# Mutations at the interface between a nanobody and a RelE/ParE family toxin

The target was a RelE/ParE family toxin from a type II toxin-antitoxin system of Actinomycetes, possibly a single domain of it. The site was a mostly helical surface bordered by strands, where hydrophobic side chains lay among arginines and acidic residues.

Target sequence: MNLRLREHPRARDELRDAASWYEEEPRLGDEFLDAIDATLTHILEWPLSAPRIPGWDRSPLVRSMGVKLFPYRVMYFITDTEIVILAYSHQKRYPGYWQNRFGS

Starting nanobody (VHH, 121 residues): DVQLQESGGGSVQAGGSLTLSCTASGLGIWMATEGWYRQAPGKERELIATIAPFDKIDYKDSVQGRFIITRDNTGDNTKSTVTLQMNRLKPEDTAVYYCNTKRRSSKETTWGQGTRVTVSS

All structures and effects on binding were computed, and none was tested experimentally. Numbering is sequential along each chain, and residues belong to the nanobody unless assigned to the target.

In the starting model, W30 and M31 of CDR1 and F54 of CDR2 supplied hydrophobic packing. K56 of CDR2 and R103 and R104 of CDR3 formed salt bridges with an acidic stripe made of target D30, D34 and D37.

## The three CDR loops

The first step combined F54R and R103S, and the predicted interface was worse than that of the starting design. F54 had rested against target R12, L15, R16, A19 and L33, while R103 had paired with target D37. The variant could not be placed reliably. Repulsion from the target arginines or loss of the salt bridge could each have contributed.

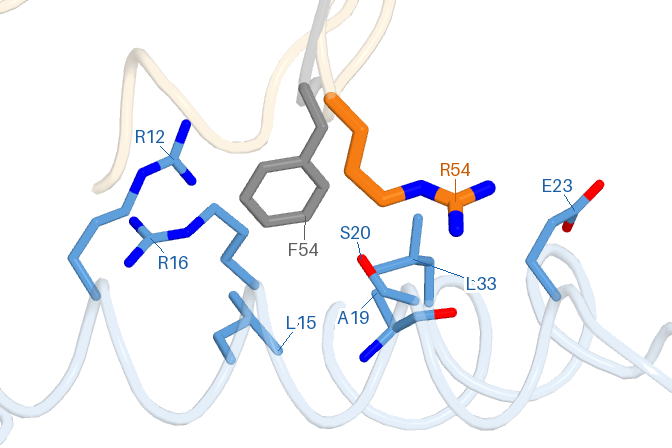
F54R laid onto the earlier pose near target R12, L15, R16 and A19, with the old side chain gray, the new one orange and target residues blue. These views use one predicted model apiece and draw its polar contacts as dashes; some don't hold up in repeat predictions, and the text doesn't count them.

For G28L in CDR1, the computed result was a gain in binding over the starting design. Glycine had only grazed target L5, whereas leucine packed against target L40. The pose shifted, and framework G75 gained a backbone hydrogen bond to target R12. The added side chain probably helped by covering hydrophobic surface, and G28L was carried forward.

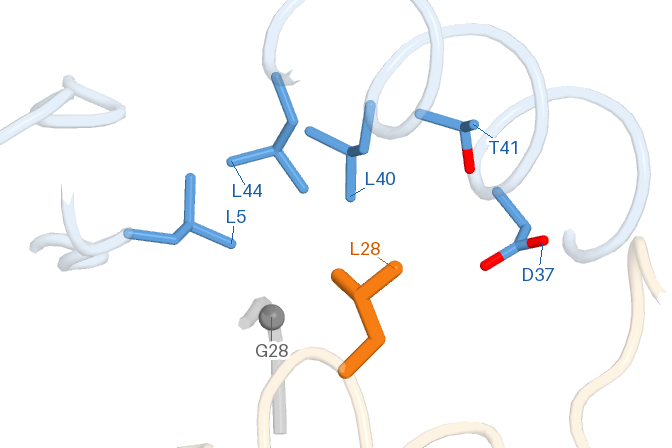
G28L beside target L5, L40, T41 and L44.

With the best design so far as the baseline, R104H with S105D in CDR3 lowered predicted affinity. R104 had bridged target D30 and D34, and S105 had hydrogen-bonded to target D37. No dependable pose emerged, but a mostly neutral histidine and an added carboxylate would be expected to suit this acidic stripe poorly.

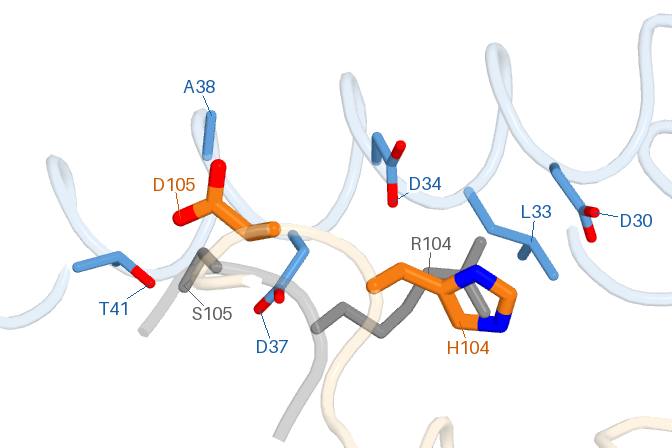
R104H and S105D with target D30, L33, D34 and D37.

F54N in CDR2 yielded a far looser binder in the prediction. In the best design so far, the ring lay against target A19, E23, G29 and L33. The variant's placement was uncertain, and a small polar amide presumably could not replace that broad packing surface.

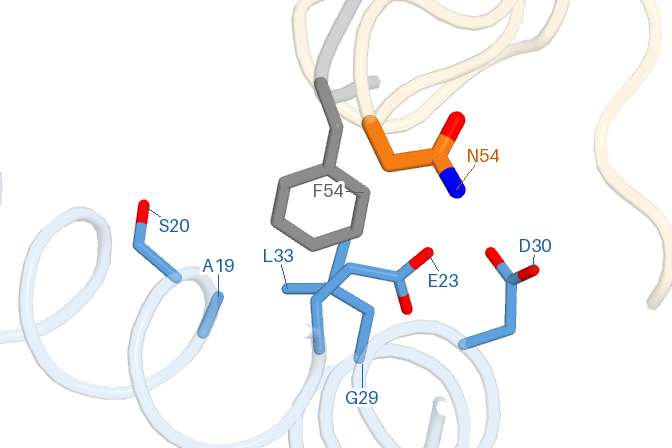
F54N laid onto the earlier pose near target A19, E23, G29 and L33.

Once W30E and R104L were in the sequence, modeled affinity was lower. The mutations removed an aromatic ring that had touched target L15 and the charge that had engaged target D30 and D34. Without a trustworthy pose or separate variants, neither could be singled out.

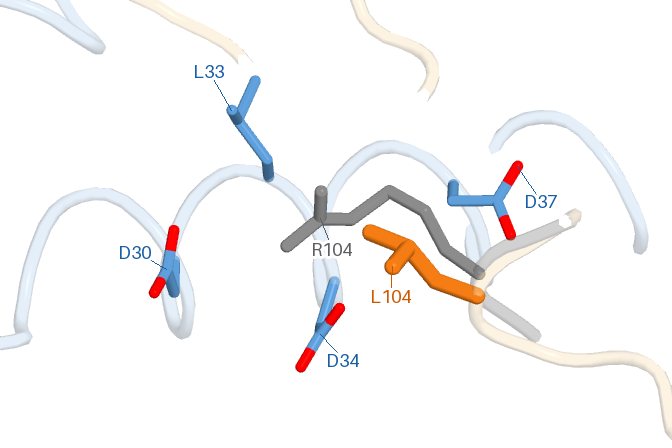
R104L with target D30, L33, D34 and D37.

The net effect of M31L with R103P was to leave predicted binding about as it was. L31 kept methionine's contact with target D37 but not target L33, and proline gave up arginine's bonds to target D37 and T41. As the pose shifted, F54 lost contacts, while L28 reached target L44 and W30 reached target E7 and R12. These changes may have offset one another, and the pair was not retained.

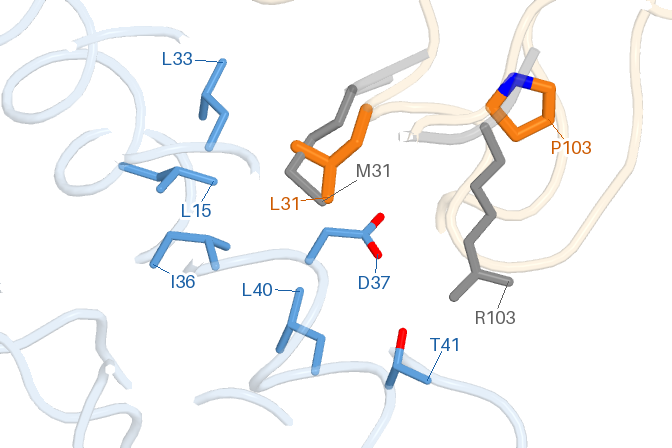
M31L and R103P near target L33, I36, D37 and T41.

## Hydrophobic contacts of CDR1 and CDR2

The modeled interface for W30F was better than that of the best design so far. Tryptophan had rested on target L15, whereas phenylalanine lay against target L5, E7 and R12. L28 picked up target L44, and F54 exchanged target E23, G29 and L33 for target R12 and L15. The smaller ring may have let both loops settle more favorably, and W30F was kept.

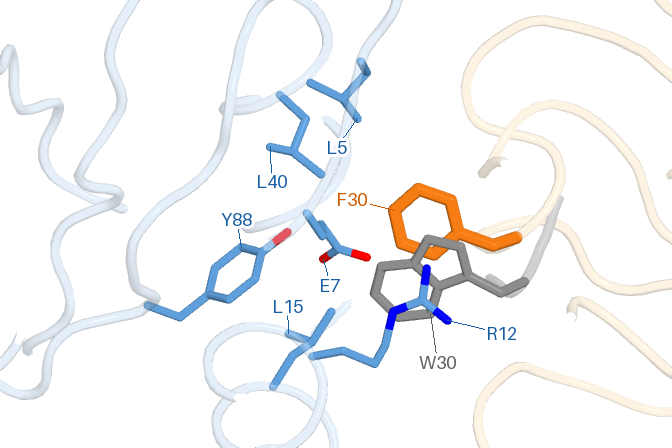
W30F among target L5, E7, R12, L15, L40 and Y88.

For L28W with R104G, the result was a large loss in predicted binding. L28 had fitted against target L40, T41 and L44, and R104 had paired with target D30 and D34. The variant had no well-defined placement. Crowding by the indole and removal of the arginine's charge were both plausible causes.

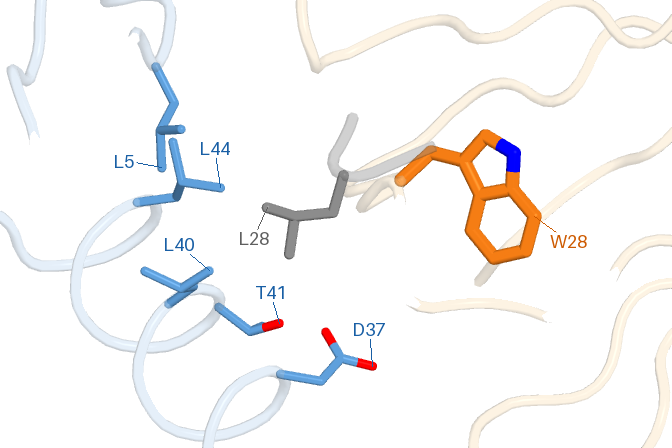
L28W beside target L40, T41 and L44.

Relative to the best design so far, F30D with P53M lowered computed affinity. In a shifted pose, D30 of the nanobody formed a salt bridge with target R12, replacing the ring's packing against target L5, E7 and R12. M53 in CDR2 retained proline's contact with target L33 and added target G29. The new contacts apparently did not make up for losing the ring, the rigid proline, or both.

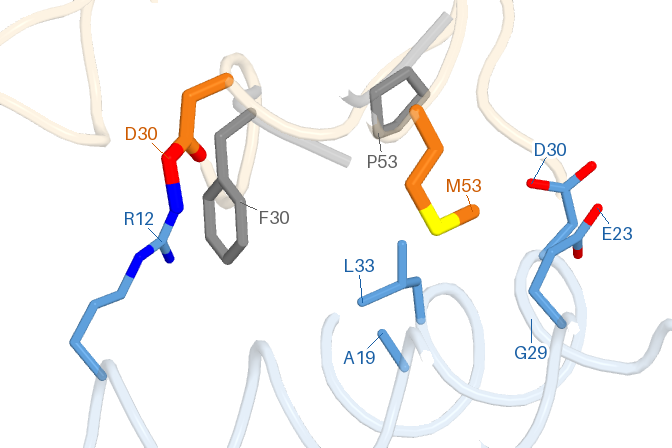
F30D and P53M near target R12, G29 and L33, with the old binder laid onto the new pose.

F54L produced a binder predicted to be looser. Phenylalanine had spanned target R12, L15, R16 and A19, of which leucine reached only the last. L27 also lost target L44, and F30 lost target R12. Hydrophobicity alone therefore seemed insufficient where a flat ring could lie along arginine side chains.

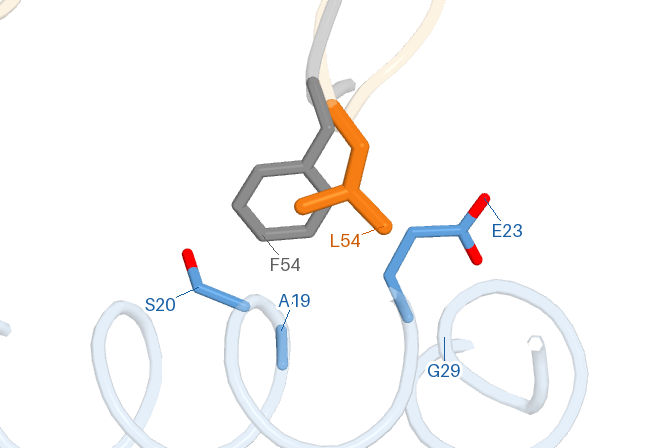
F54L near target A19, S20, E23 and G29, with the old binder laid onto the new pose.

With L28I in place, expected affinity was lower. Both isomers touched target L40, T41 and L44. Elsewhere, F30 gained target L40 and R103 hydrogen-bonded to target T41, while P53 lost target L33. These contacts did not clearly explain the decline.

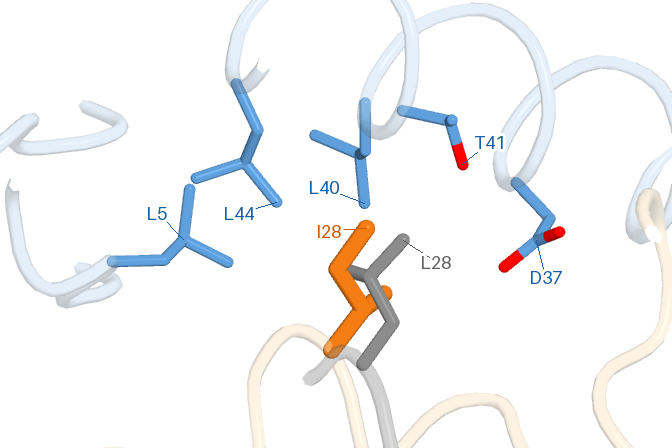
L28I beside target L40, T41 and L44.

Together, M31L and E34M in CDR1 boosted predicted binding. L31 touched only target D37, where methionine had also reached target L33 and I36, and position 34 made no stable contact before or after. K107 gained a salt bridge with target D34, while F30 lost target L5 and S105 lost its backbone hydrogen bond to target D37. The benefit may have been indirect and could not be assigned to either mutation. Both were carried forward.

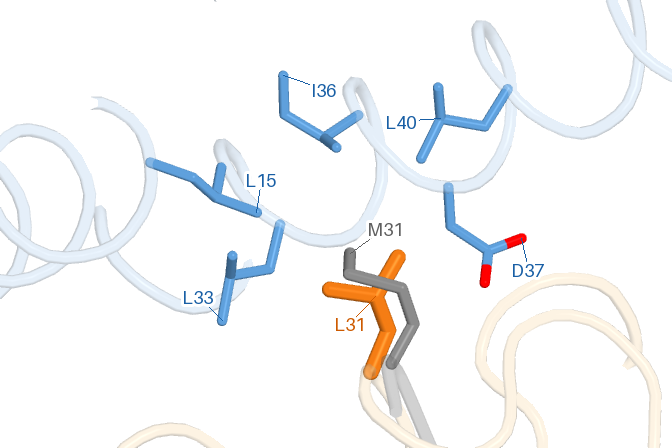
M31L near target L33, I36 and D37.

The computed interface for A32S was about equal to that of the best design so far. Neither side chain at this CDR1 position engaged the target consistently, so the hydroxyl presumably had little to add. Alanine was retained.

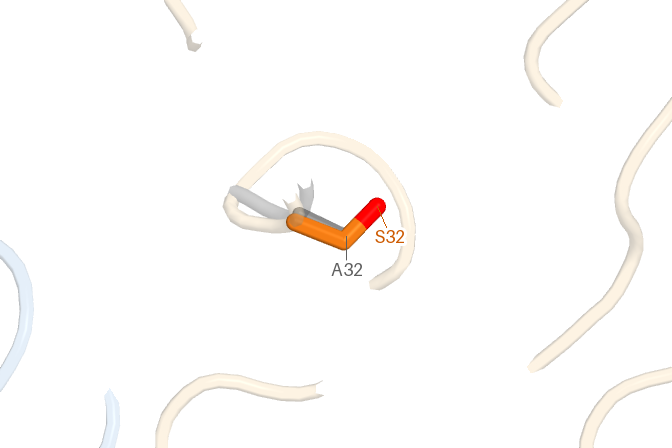
A32S, with no target residue close enough to be drawn.

## CDR3 and the acidic stripe

The R104Y step gave a loss in modeled binding. Tyrosine packed along target D30, L33, D34 and D37 and hydrogen-bonded to target D30 and, through its backbone, target D37, but arginine's salt bridges were gone. K107 also lost its bridge, although K56 and R103 gained bridges to target D30 and D37, respectively. Positive charge at position 104 appeared to matter more than extensive neutral contact.

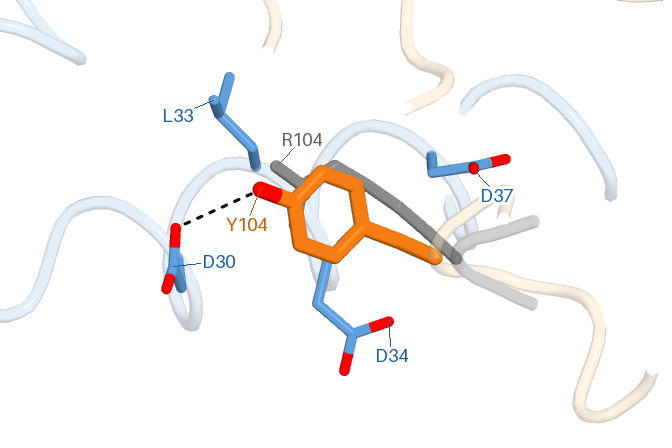
R104Y with target D30, L33, D34 and D37.

Against the same baseline, R104D lowered predicted affinity. Aspartate made no lasting contact, probably because target D30 and D34, the arginine's partners, repelled it. R103 paired with target D34 and K107 switched to target D37, but this rearrangement evidently did not compensate.

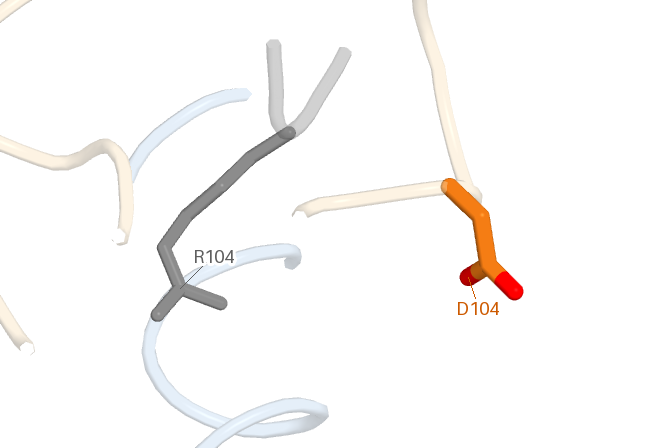
R104D with the old binder laid onto the new pose and no target residue close enough to be drawn.

## CDR2 and its surroundings

Once D55G and I57T were introduced into CDR2, computed affinity was higher. Neither position held a steady target contact in either design. However, L31 gained target I36, framework N73 gained a backbone hydrogen bond to target R12, and framework N77 traded its bond to that arginine for packing against target L5. An altered loop conformation was one possible explanation, and both mutations were kept without their effects being separated.

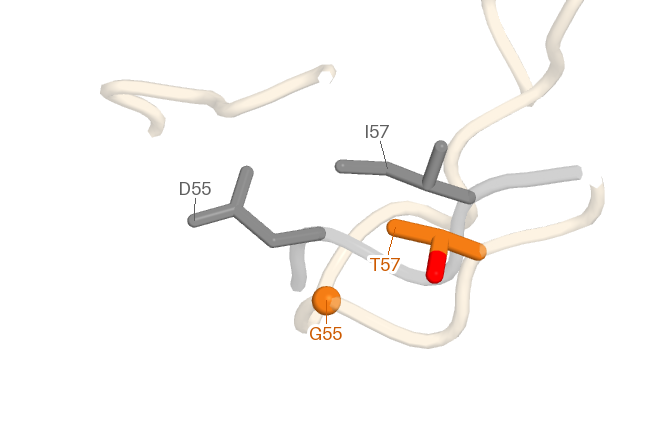
D55G and I57T, with no target residue close enough to be drawn.

F30R with P53I sharply reduced predicted binding. F30 had sat among target E7, R12, L15 and L40, and P53 against target L33. No reliable pose was obtained. Arginine may have been poorly tolerated among the target leucines and near target R12, while replacing proline may have disturbed CDR2.

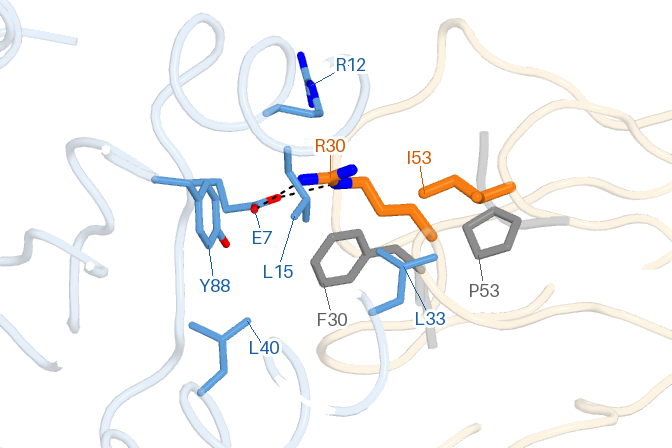
F30R and P53I near target E7, R12, L15, L33 and L40.

## The whole interface

The best design overall carried G28L, W30F, M31L, E34M, D55G and I57T. It was predicted to bind far better than the starting design, with moderate confidence in its modeled interface.

Final sequence: DVQLQESGGGSVQAGGSLTLSCTASGLLIFLATMGWYRQAPGKERELIATIAPFGKTDYKDSVQGRFIITRDNTGDNTKSTVTLQMNRLKPEDTAVYYCNTKRRSSKETTWGQGTRVTVSS

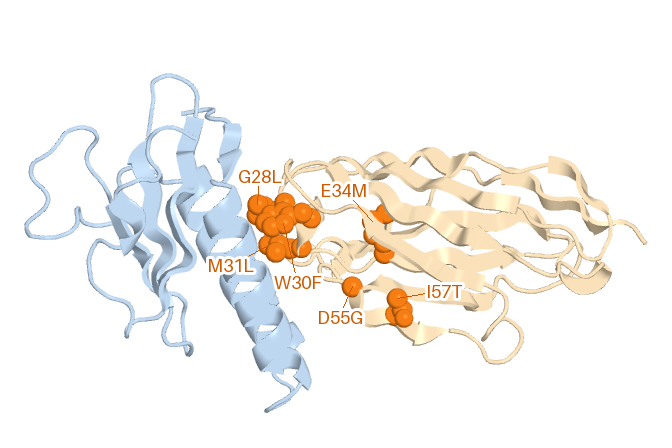
The final complex, with the target pale blue, the nanobody pale orange and side chains that differ from the start as orange spheres.

The predictions favored hydrophobic packing by CDR1 and CDR2 combined with positive charge in CDR3. Position 28 did best with leucine against target L40 and L44, outperforming both glycine and isoleucine. Phenylalanine was preferred to tryptophan at position 30, among target E7, R12, L15 and L40, and to leucine or asparagine at position 54, along target R12, L15, R16 and A19. Position 104 favored arginine facing target D30 and D34, with nearby support from K107.

The models argued against removing the ring at position 54 or neutralizing or reversing the charge at position 104. Charged residues at position 30, tryptophan at position 28 and replacements of P53 also appeared unfavorable, although each was examined only alongside another mutation.